# Nanobody variants against a BrnT family toxin

The target was a BrnT family toxin from Methylobacteriaceae.

Target sequence: MDFEFDPAKDARVRAQRGFGFADAVAIFAGPVLERRDTRQEYGEVRIIATGQARGVFYTVVYTDRGAVRRIITAWPANEKERAAWHASR

Starting nanobody sequence: QLQLQESGPGLVKPSETLSLTCTVSGGSYSISSKFLGWIRQPPGKGLEWIGDILLGTTTYYNPSLENRVTISVDTSKNQFSLKLSSVTAADTAVYYCARKGFPSGGFGTIDVRGQGTLVTVSS

Here is the predicted structure of the unmutated complex.
């Protein structure tokens, strides 16, 4: 599987949040809690995934386009997201 | 079709640094789009995960090796490399570079692997 992302979006996330998409997608190396993103009609299926990497919890929004996973955005998991992840274990 | 090819010296002296390069070819996307890693198989033993590099920037290492291992990239040549310092006879193995479909830690989701290269640590 190959990954793609908007470099400008990655740069904004790094500037605003102190980490990049490569840091956040490391959550897929372990258990993730996934749900569909229904906040808007996007014209594509978007998945919200919460997991842990290097002791840090991240939430990543992605969409799969054939054999390529597009990373839309990422943020530090909030308290509710971390609690849900722990409960799903 | 994505192909990976290991290159580097087959013989390394004890206490020196083992250095290998993997050339990635045949795909539509650069190593900056990939989850890539190094694994090895010592003679008569099972596979051992060495480390991964994700999207060309973020590295994870096997805790048993992390103080001796560095994985790096050269995006202009579509290559990534392994350096393992202070080698001993225990580091003799067949070394493979690999692409992971998912970064699952360890060997979990290798979907393309190089043919491997034997590195012998010997005086």
């Amino acid at each position: 599987m190959d990954f793609e992302f908007d470099p400008a979006k990655d740069a904004r996330v790094r500037a605003q949040r102190g980490f990049g998409f490569a840091d956040a997608v490391a959550i897929f190396a372990g258990p993730v809690l996934e749900r569909r993103d229904t906040r808007q009609e996007y014209g594509e299926v978007r998945i919200i995934a919460t997991g842990q990497a290097r002791g840090v919890f991240y939430t990543v929004v992605y969409t799969d386009r054939g054999a390529v996973r597009r990373i839309i955005t990422a943020w530090p998991a909030n308290e509710k997201e971390r609690a849900a992840w722990h409960a799903s274990r | 079709q994505l192909q990976l090819q290991e290159s580097g010296p087959g013989l390394v002296k004890p206490s020196e640094t083992l250095s290998l390069t993997c050339t990635v070819s045949g795909g539509s996307y650069s190593i900056s789009s990939k989850f890539l890693g190094w694994i090895r198989q010592p003679p008569g033993k099972g596979l051992e995960w060495i480390g991964d590099i994700l999207l060309g920037t973020t590295t994870y290492y096997n805790p048993s090796l992390e103080n001796r291992v560095t994985i790096s990239v050269d995006t202009s040549k579509n290559q990534f490399s392994l350096k393992l310092s202070s080698v001993t006879a225990a580091d003799t193995a067949v070394y493979y570079c690999a692409r992971k479909g998912f970064p699952s830690g360890g060997f979990g989701t290798i979907d393309v692997r190089g043919q491997g290269t034997l590195v012998t640590v010997s005086s």

All structures and binding effects described here were predicted computationally, and none is an experimental finding.

## 1. F35L

The binder's Phe35, in CDR1, rested against the target's Phe3 and Val25. Versus the starting design, the F35L mutant was predicted to be the weaker binder. It had no reliable bound pose, but leucine may have been too small to cover this hydrophobic patch.

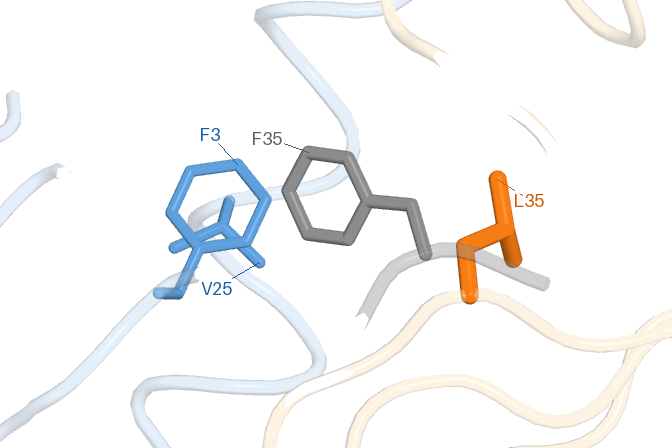
F35L beside target Phe3 and Val25, with the old side chain gray, the new one orange and target residues blue. Throughout, dashed lines are the polar contacts of just the one model drawn; the text counts only contacts that most of the models share.

## 2. K34R

Lys34 in CDR1 formed a salt bridge with the target's Asp2. The computed outcome of K34R for target engagement was a loss. The complex could not be modelled with confidence. Since arginine kept the charge, its bulkier tip may have been the problem.

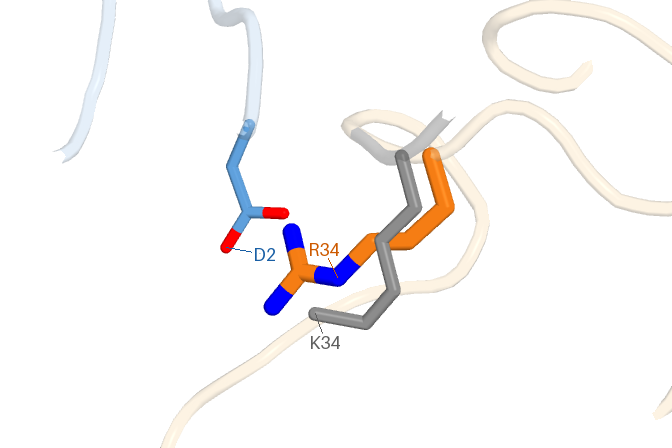
K34R beside target Asp2.

## 3. F35S

This replacement put serine in place of the binder ring that touched target Phe3 and Val25. F35S was expected to weaken binding, so the starting design stayed. No dependable pose emerged, though the leucine and serine results together suggested that this site needed a large nonpolar surface.

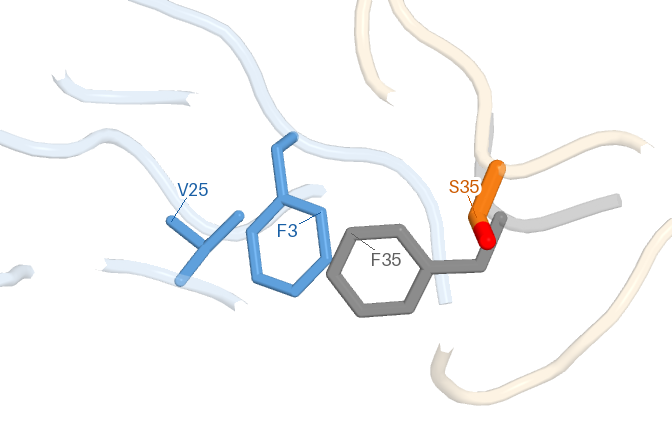
F35S with target Phe3 and Val25.

## 4. F107G

Phe107 in CDR3 had no lasting contact with the target. Versus the starting design, the F107G mutant was predicted to be a far stronger binder, and it became the best design so far.

Gly107 made backbone-to-backbone hydrogen bonds with target Phe28 and Gly30, where a helix gave way to a loop. Binder Phe35, Leu54 and Leu55 also gained contacts with target Ala26, Val25 and Phe21, respectively. Removing the ring probably gave CDR3 the room and flexibility to bring its backbone against the target.

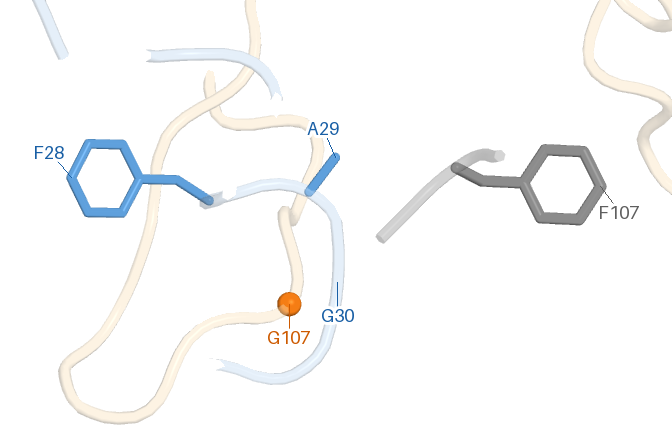
F107G with target Phe28, Ala29 and Gly30, the old binder overlaid on the new pose.

## 5. G105I

Gly105 in CDR3 hydrogen-bonded through its backbone to target Glu34. The modelled outcome of G105I was a large loss of binding, and the mutant could not be placed reliably. A branched side chain may have crowded the target or restricted the loop's shape.

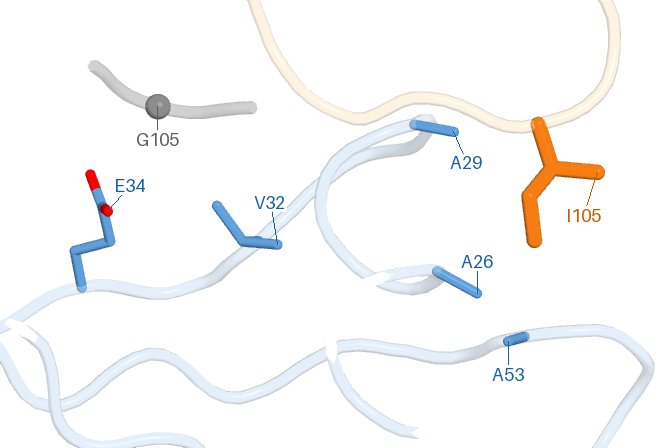
G105I overlaid on the earlier pose, with target Ala26, Ala29, Val32, Glu34 and Ala53.

## 6. D111G

Asp111 in CDR3 made a hydrogen bond to the backbone of target Met1. D111G was expected to weaken binding greatly.

Gly111 held no steady contact. Binder Gly108 gained a backbone bond with target Ala29, but Leu55, Thr58 and Tyr61 lost their respective contacts with target Phe21, Asp23 and Arg54. The aspartate probably anchored the start of the target chain and helped seat the whole binder.

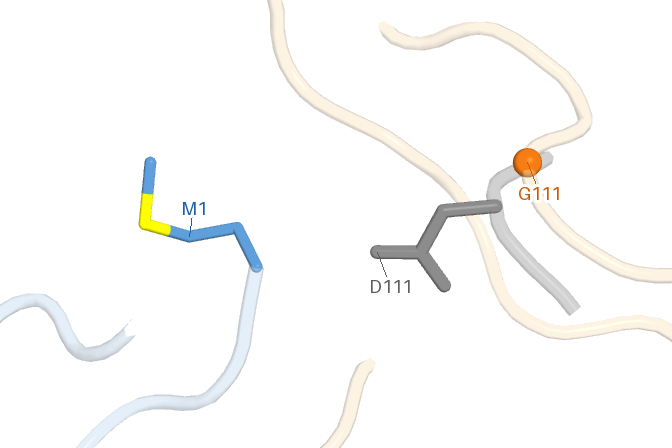
D111G beside target Met1.

## 7. K34S

Serine replaced the CDR1 lysine that paired with target Asp2. Versus the best design so far, the K34S mutant was predicted to be much the weaker binder.

Ser34 offered Asp2 only a hydrogen bond. Binder Thr59 gained a backbone bond to target Arg54, while Leu54, Leu55 and Thr58 each lost some packing against the target helix. Taken with K34R, this suggested that both the charge and the slender shape of lysine mattered.

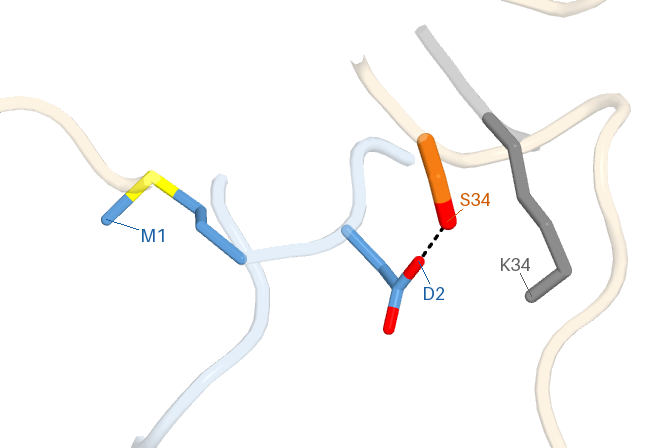
K34S with target Met1 and Asp2.

## 8. F35W

Binder Phe35 now lay against target Phe3, Val25 and Ala26. For predicted engagement, F35W brought essentially no change, and it was not kept.

Trp35 retained those contacts and reached target Ala29, but binder Leu54, Leu55 and Thr58 lost packing on target Val25, Phe21 and Asp23. A large aromatic ring seemed to satisfy this site, with the added reach perhaps offset by the losses in CDR2.

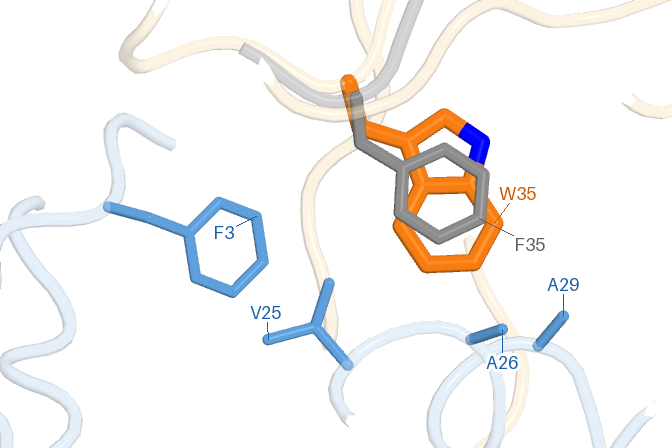
F35W with target Phe3, Val25, Ala26 and Ala29.

## 9. G108K

Gly108 in CDR3 only grazed target Phe28 and Ala29. G108K was expected to weaken binding sharply.

Lys108 packed against Ala29, while binder Leu54 and Leu55 lost touch with target Val25 and Phe21, and Thr58 lost its hydrogen bond to target Asp23. Similar losses had been harmless with F35W, so the contacts did not fully explain the drop. The loop may have needed glycine's flexibility here.

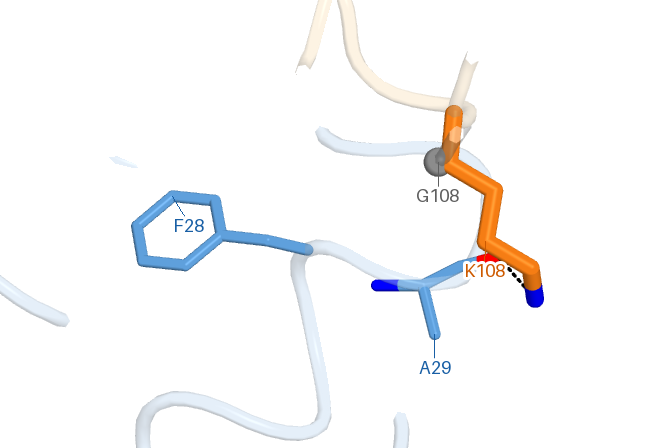
G108K with target Phe28 and Ala29.

## 10. L55H

Leu55 in CDR2 nestled among target Phe3, Phe5, Phe21, Ala22 and Val25. The computed result of L55H was a large loss of engagement, with no trustworthy pose. A polar ring probably suited this hydrophobic pocket between strand and helix poorly.

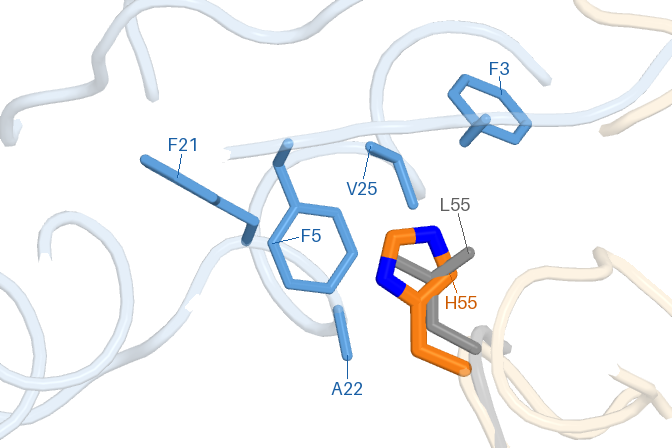
L55H overlaid on the earlier pose, with target Phe3, Phe5, Phe21, Ala22 and Val25.

## 11. T57E

Thr57 in CDR2 made only glancing contact with target Ala22. T57E was expected to improve binding, and it joined F107G in the best design so far.

Glu57 formed a salt bridge with target Arg14 and packed against Ala22. Its length and negative charge likely let it engage an arginine that threonine could not reach.

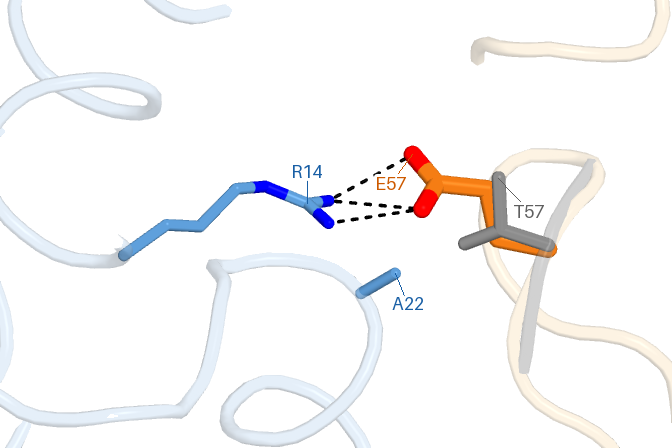
T57E with target Arg14 and Ala22.

## 12. Y61Q

Tyr61 in CDR2 brushed target Arg54. Versus the best design so far, the Y61Q mutant was predicted to be about as good a binder, and it was not adopted. Gln61 touched Arg54 just as lightly, suggesting that neither side chain contributed much.

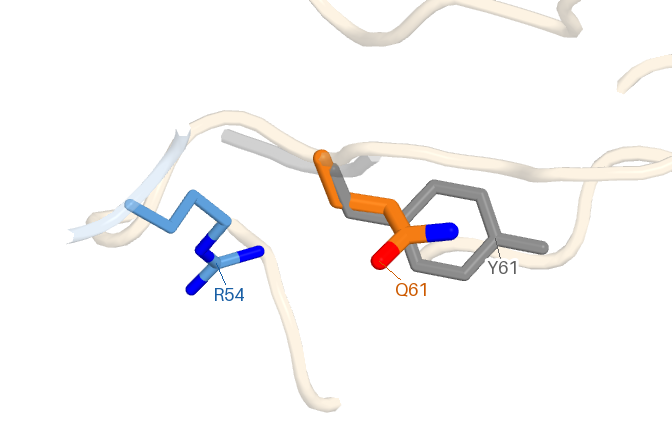
Y61Q beside target Arg54.

## 13. S104D

Ser104 in CDR3 had marginal contact with target Glu34. The modelled outcome of S104D was no appreciable change in binding, so serine stayed.

Asp104 made no persistent contact, and binder Gly105 lost its backbone bond to Glu34, perhaps because the two acids repelled each other. That bond thus seemed dispensable, which favored crowding or loop strain as the explanation for G105I.

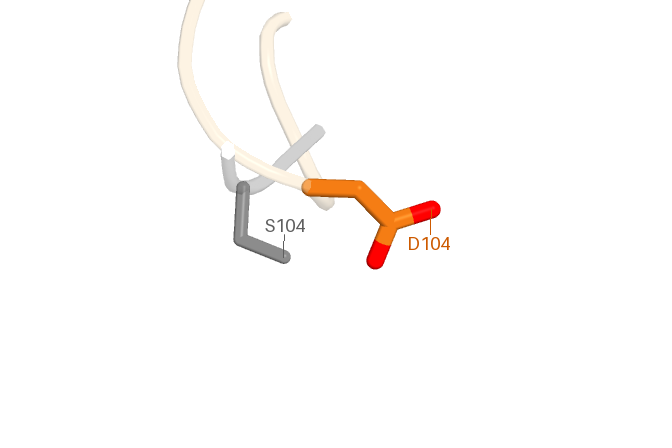
S104D, with no target residue near enough to be drawn.

## 14. G101F

Gly101 in CDR3 scarcely reached target Met1. G101F was expected to leave binding about as it was, and it was not carried forward.

Phe101 packed against Met1, binder Lys100 gained a backbone bond with the same residue, and binder Ser33 packed against target Asp2. There appeared to be room for a ring, though the contacts did not explain the lack of benefit.

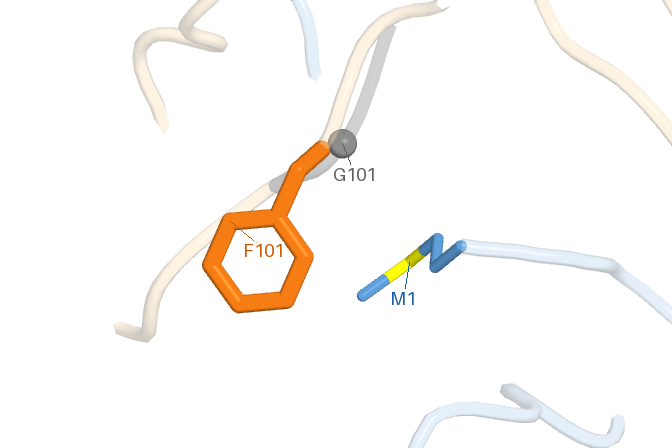
G101F beside target Met1.

## 15. F102Y

Phe102 in CDR3 sat among target Met1, Phe3, Phe28 and Ala29, with its backbone hydrogen-bonded to target Arg69. Versus the best design so far, the F102Y mutant was predicted to bind far more weakly.

Tyr102 kept all those contacts, and binder Gly108 gained a backbone bond with target Phe28, so the contacts alone did not account for the result. One possibility was the cost of burying a hydroxyl in a nonpolar pocket.

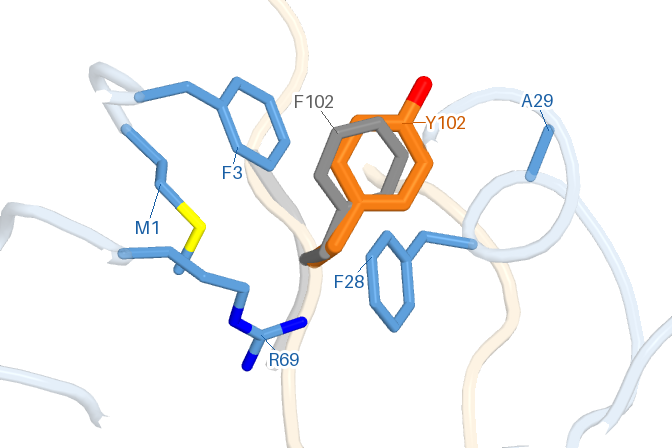
F102Y with target Met1, Phe3, Phe28, Ala29 and Arg69.

## 16. L55Y

Binder Leu55 at this stage touched target Phe3, Ala22 and Val25. For computed engagement, L55Y brought a large loss, and no convincing pose was found. Like histidine, tyrosine presented a rigid ring with a polar group where the pocket apparently preferred a compact aliphatic side chain.

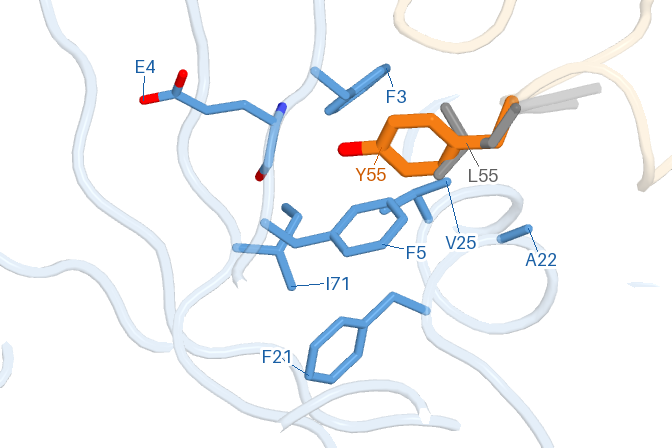
L55Y overlaid on the earlier pose, with target residues including Phe3, Phe5, Phe21, Ala22 and Val25.

## 17. G101E

Glutamate replaced binder Gly101, which lay just within reach of target Met1. G101E was expected to weaken binding severely.

Glu101 still hardly touched Met1, and binder Phe102 lost its backbone bond to target Arg69. Because phenylalanine had been tolerated here, negative charge was a likelier cause than bulk.

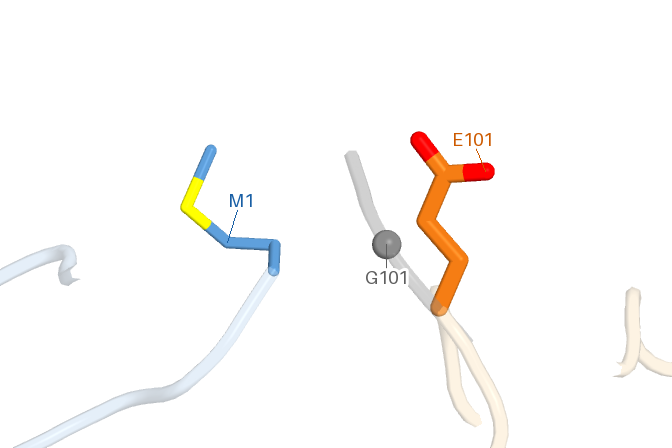
G101E beside target Met1.

## The best design and what the predictions favored

The best design overall was F107G/T57E, predicted to bind far better than the starting nanobody through a confidently modelled interface.

Final sequence: QLQLQESGPGLVKPSETLSLTCTVSGGSYSISSKFLGWIRQPPGKGLEWIGDILLGETTYYNPSLENRVTISVDTSKNQFSLKLSSVTAADTAVYYCARKGFPSGGGGTIDVRGQGTLVTVSS

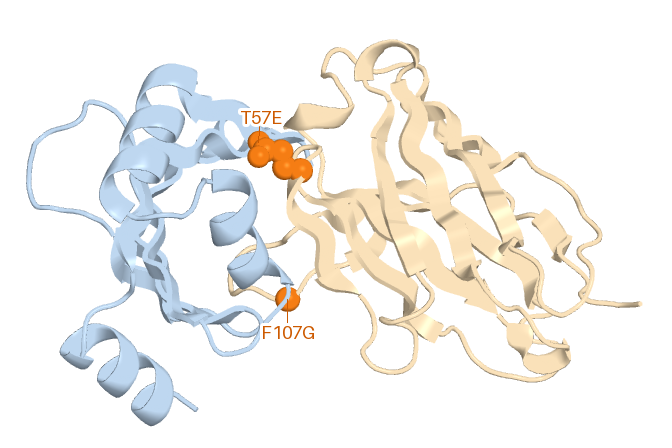
The whole final complex, with the target pale blue, the binder pale orange and the side chains that differ from the start as orange spheres.

The predictions favored nonpolar coverage of the target surface around Phe3, Val25 and Phe28. On the binder, that meant a large aromatic residue at position 35, leucine at 55 and phenylalanine at 102. Smaller residues at 35, polar rings at 55 and an added hydroxyl at 102 were all disfavored.

Polar contacts surrounded this core. Binder Lys34 and Arg99 paired with target Asp2, binder Asp111 held the backbone of target Met1, and binder Glu57 reached target Arg14. Arg99 was never varied, but the predictions preferred lysine at 34, aspartate at 111 and glutamate at 57 over the alternatives tried.

In CDR3, they favored glycine at 107, whose backbone bonded to target Phe28 and Gly30, along with glycines at 105 and 108. Binder positions 61 and 104 each tolerated the replacement tried, and 101 accepted a neutral ring. The predictions argued against bulky side chains at 105, 107 and 108, and against an acid at 101.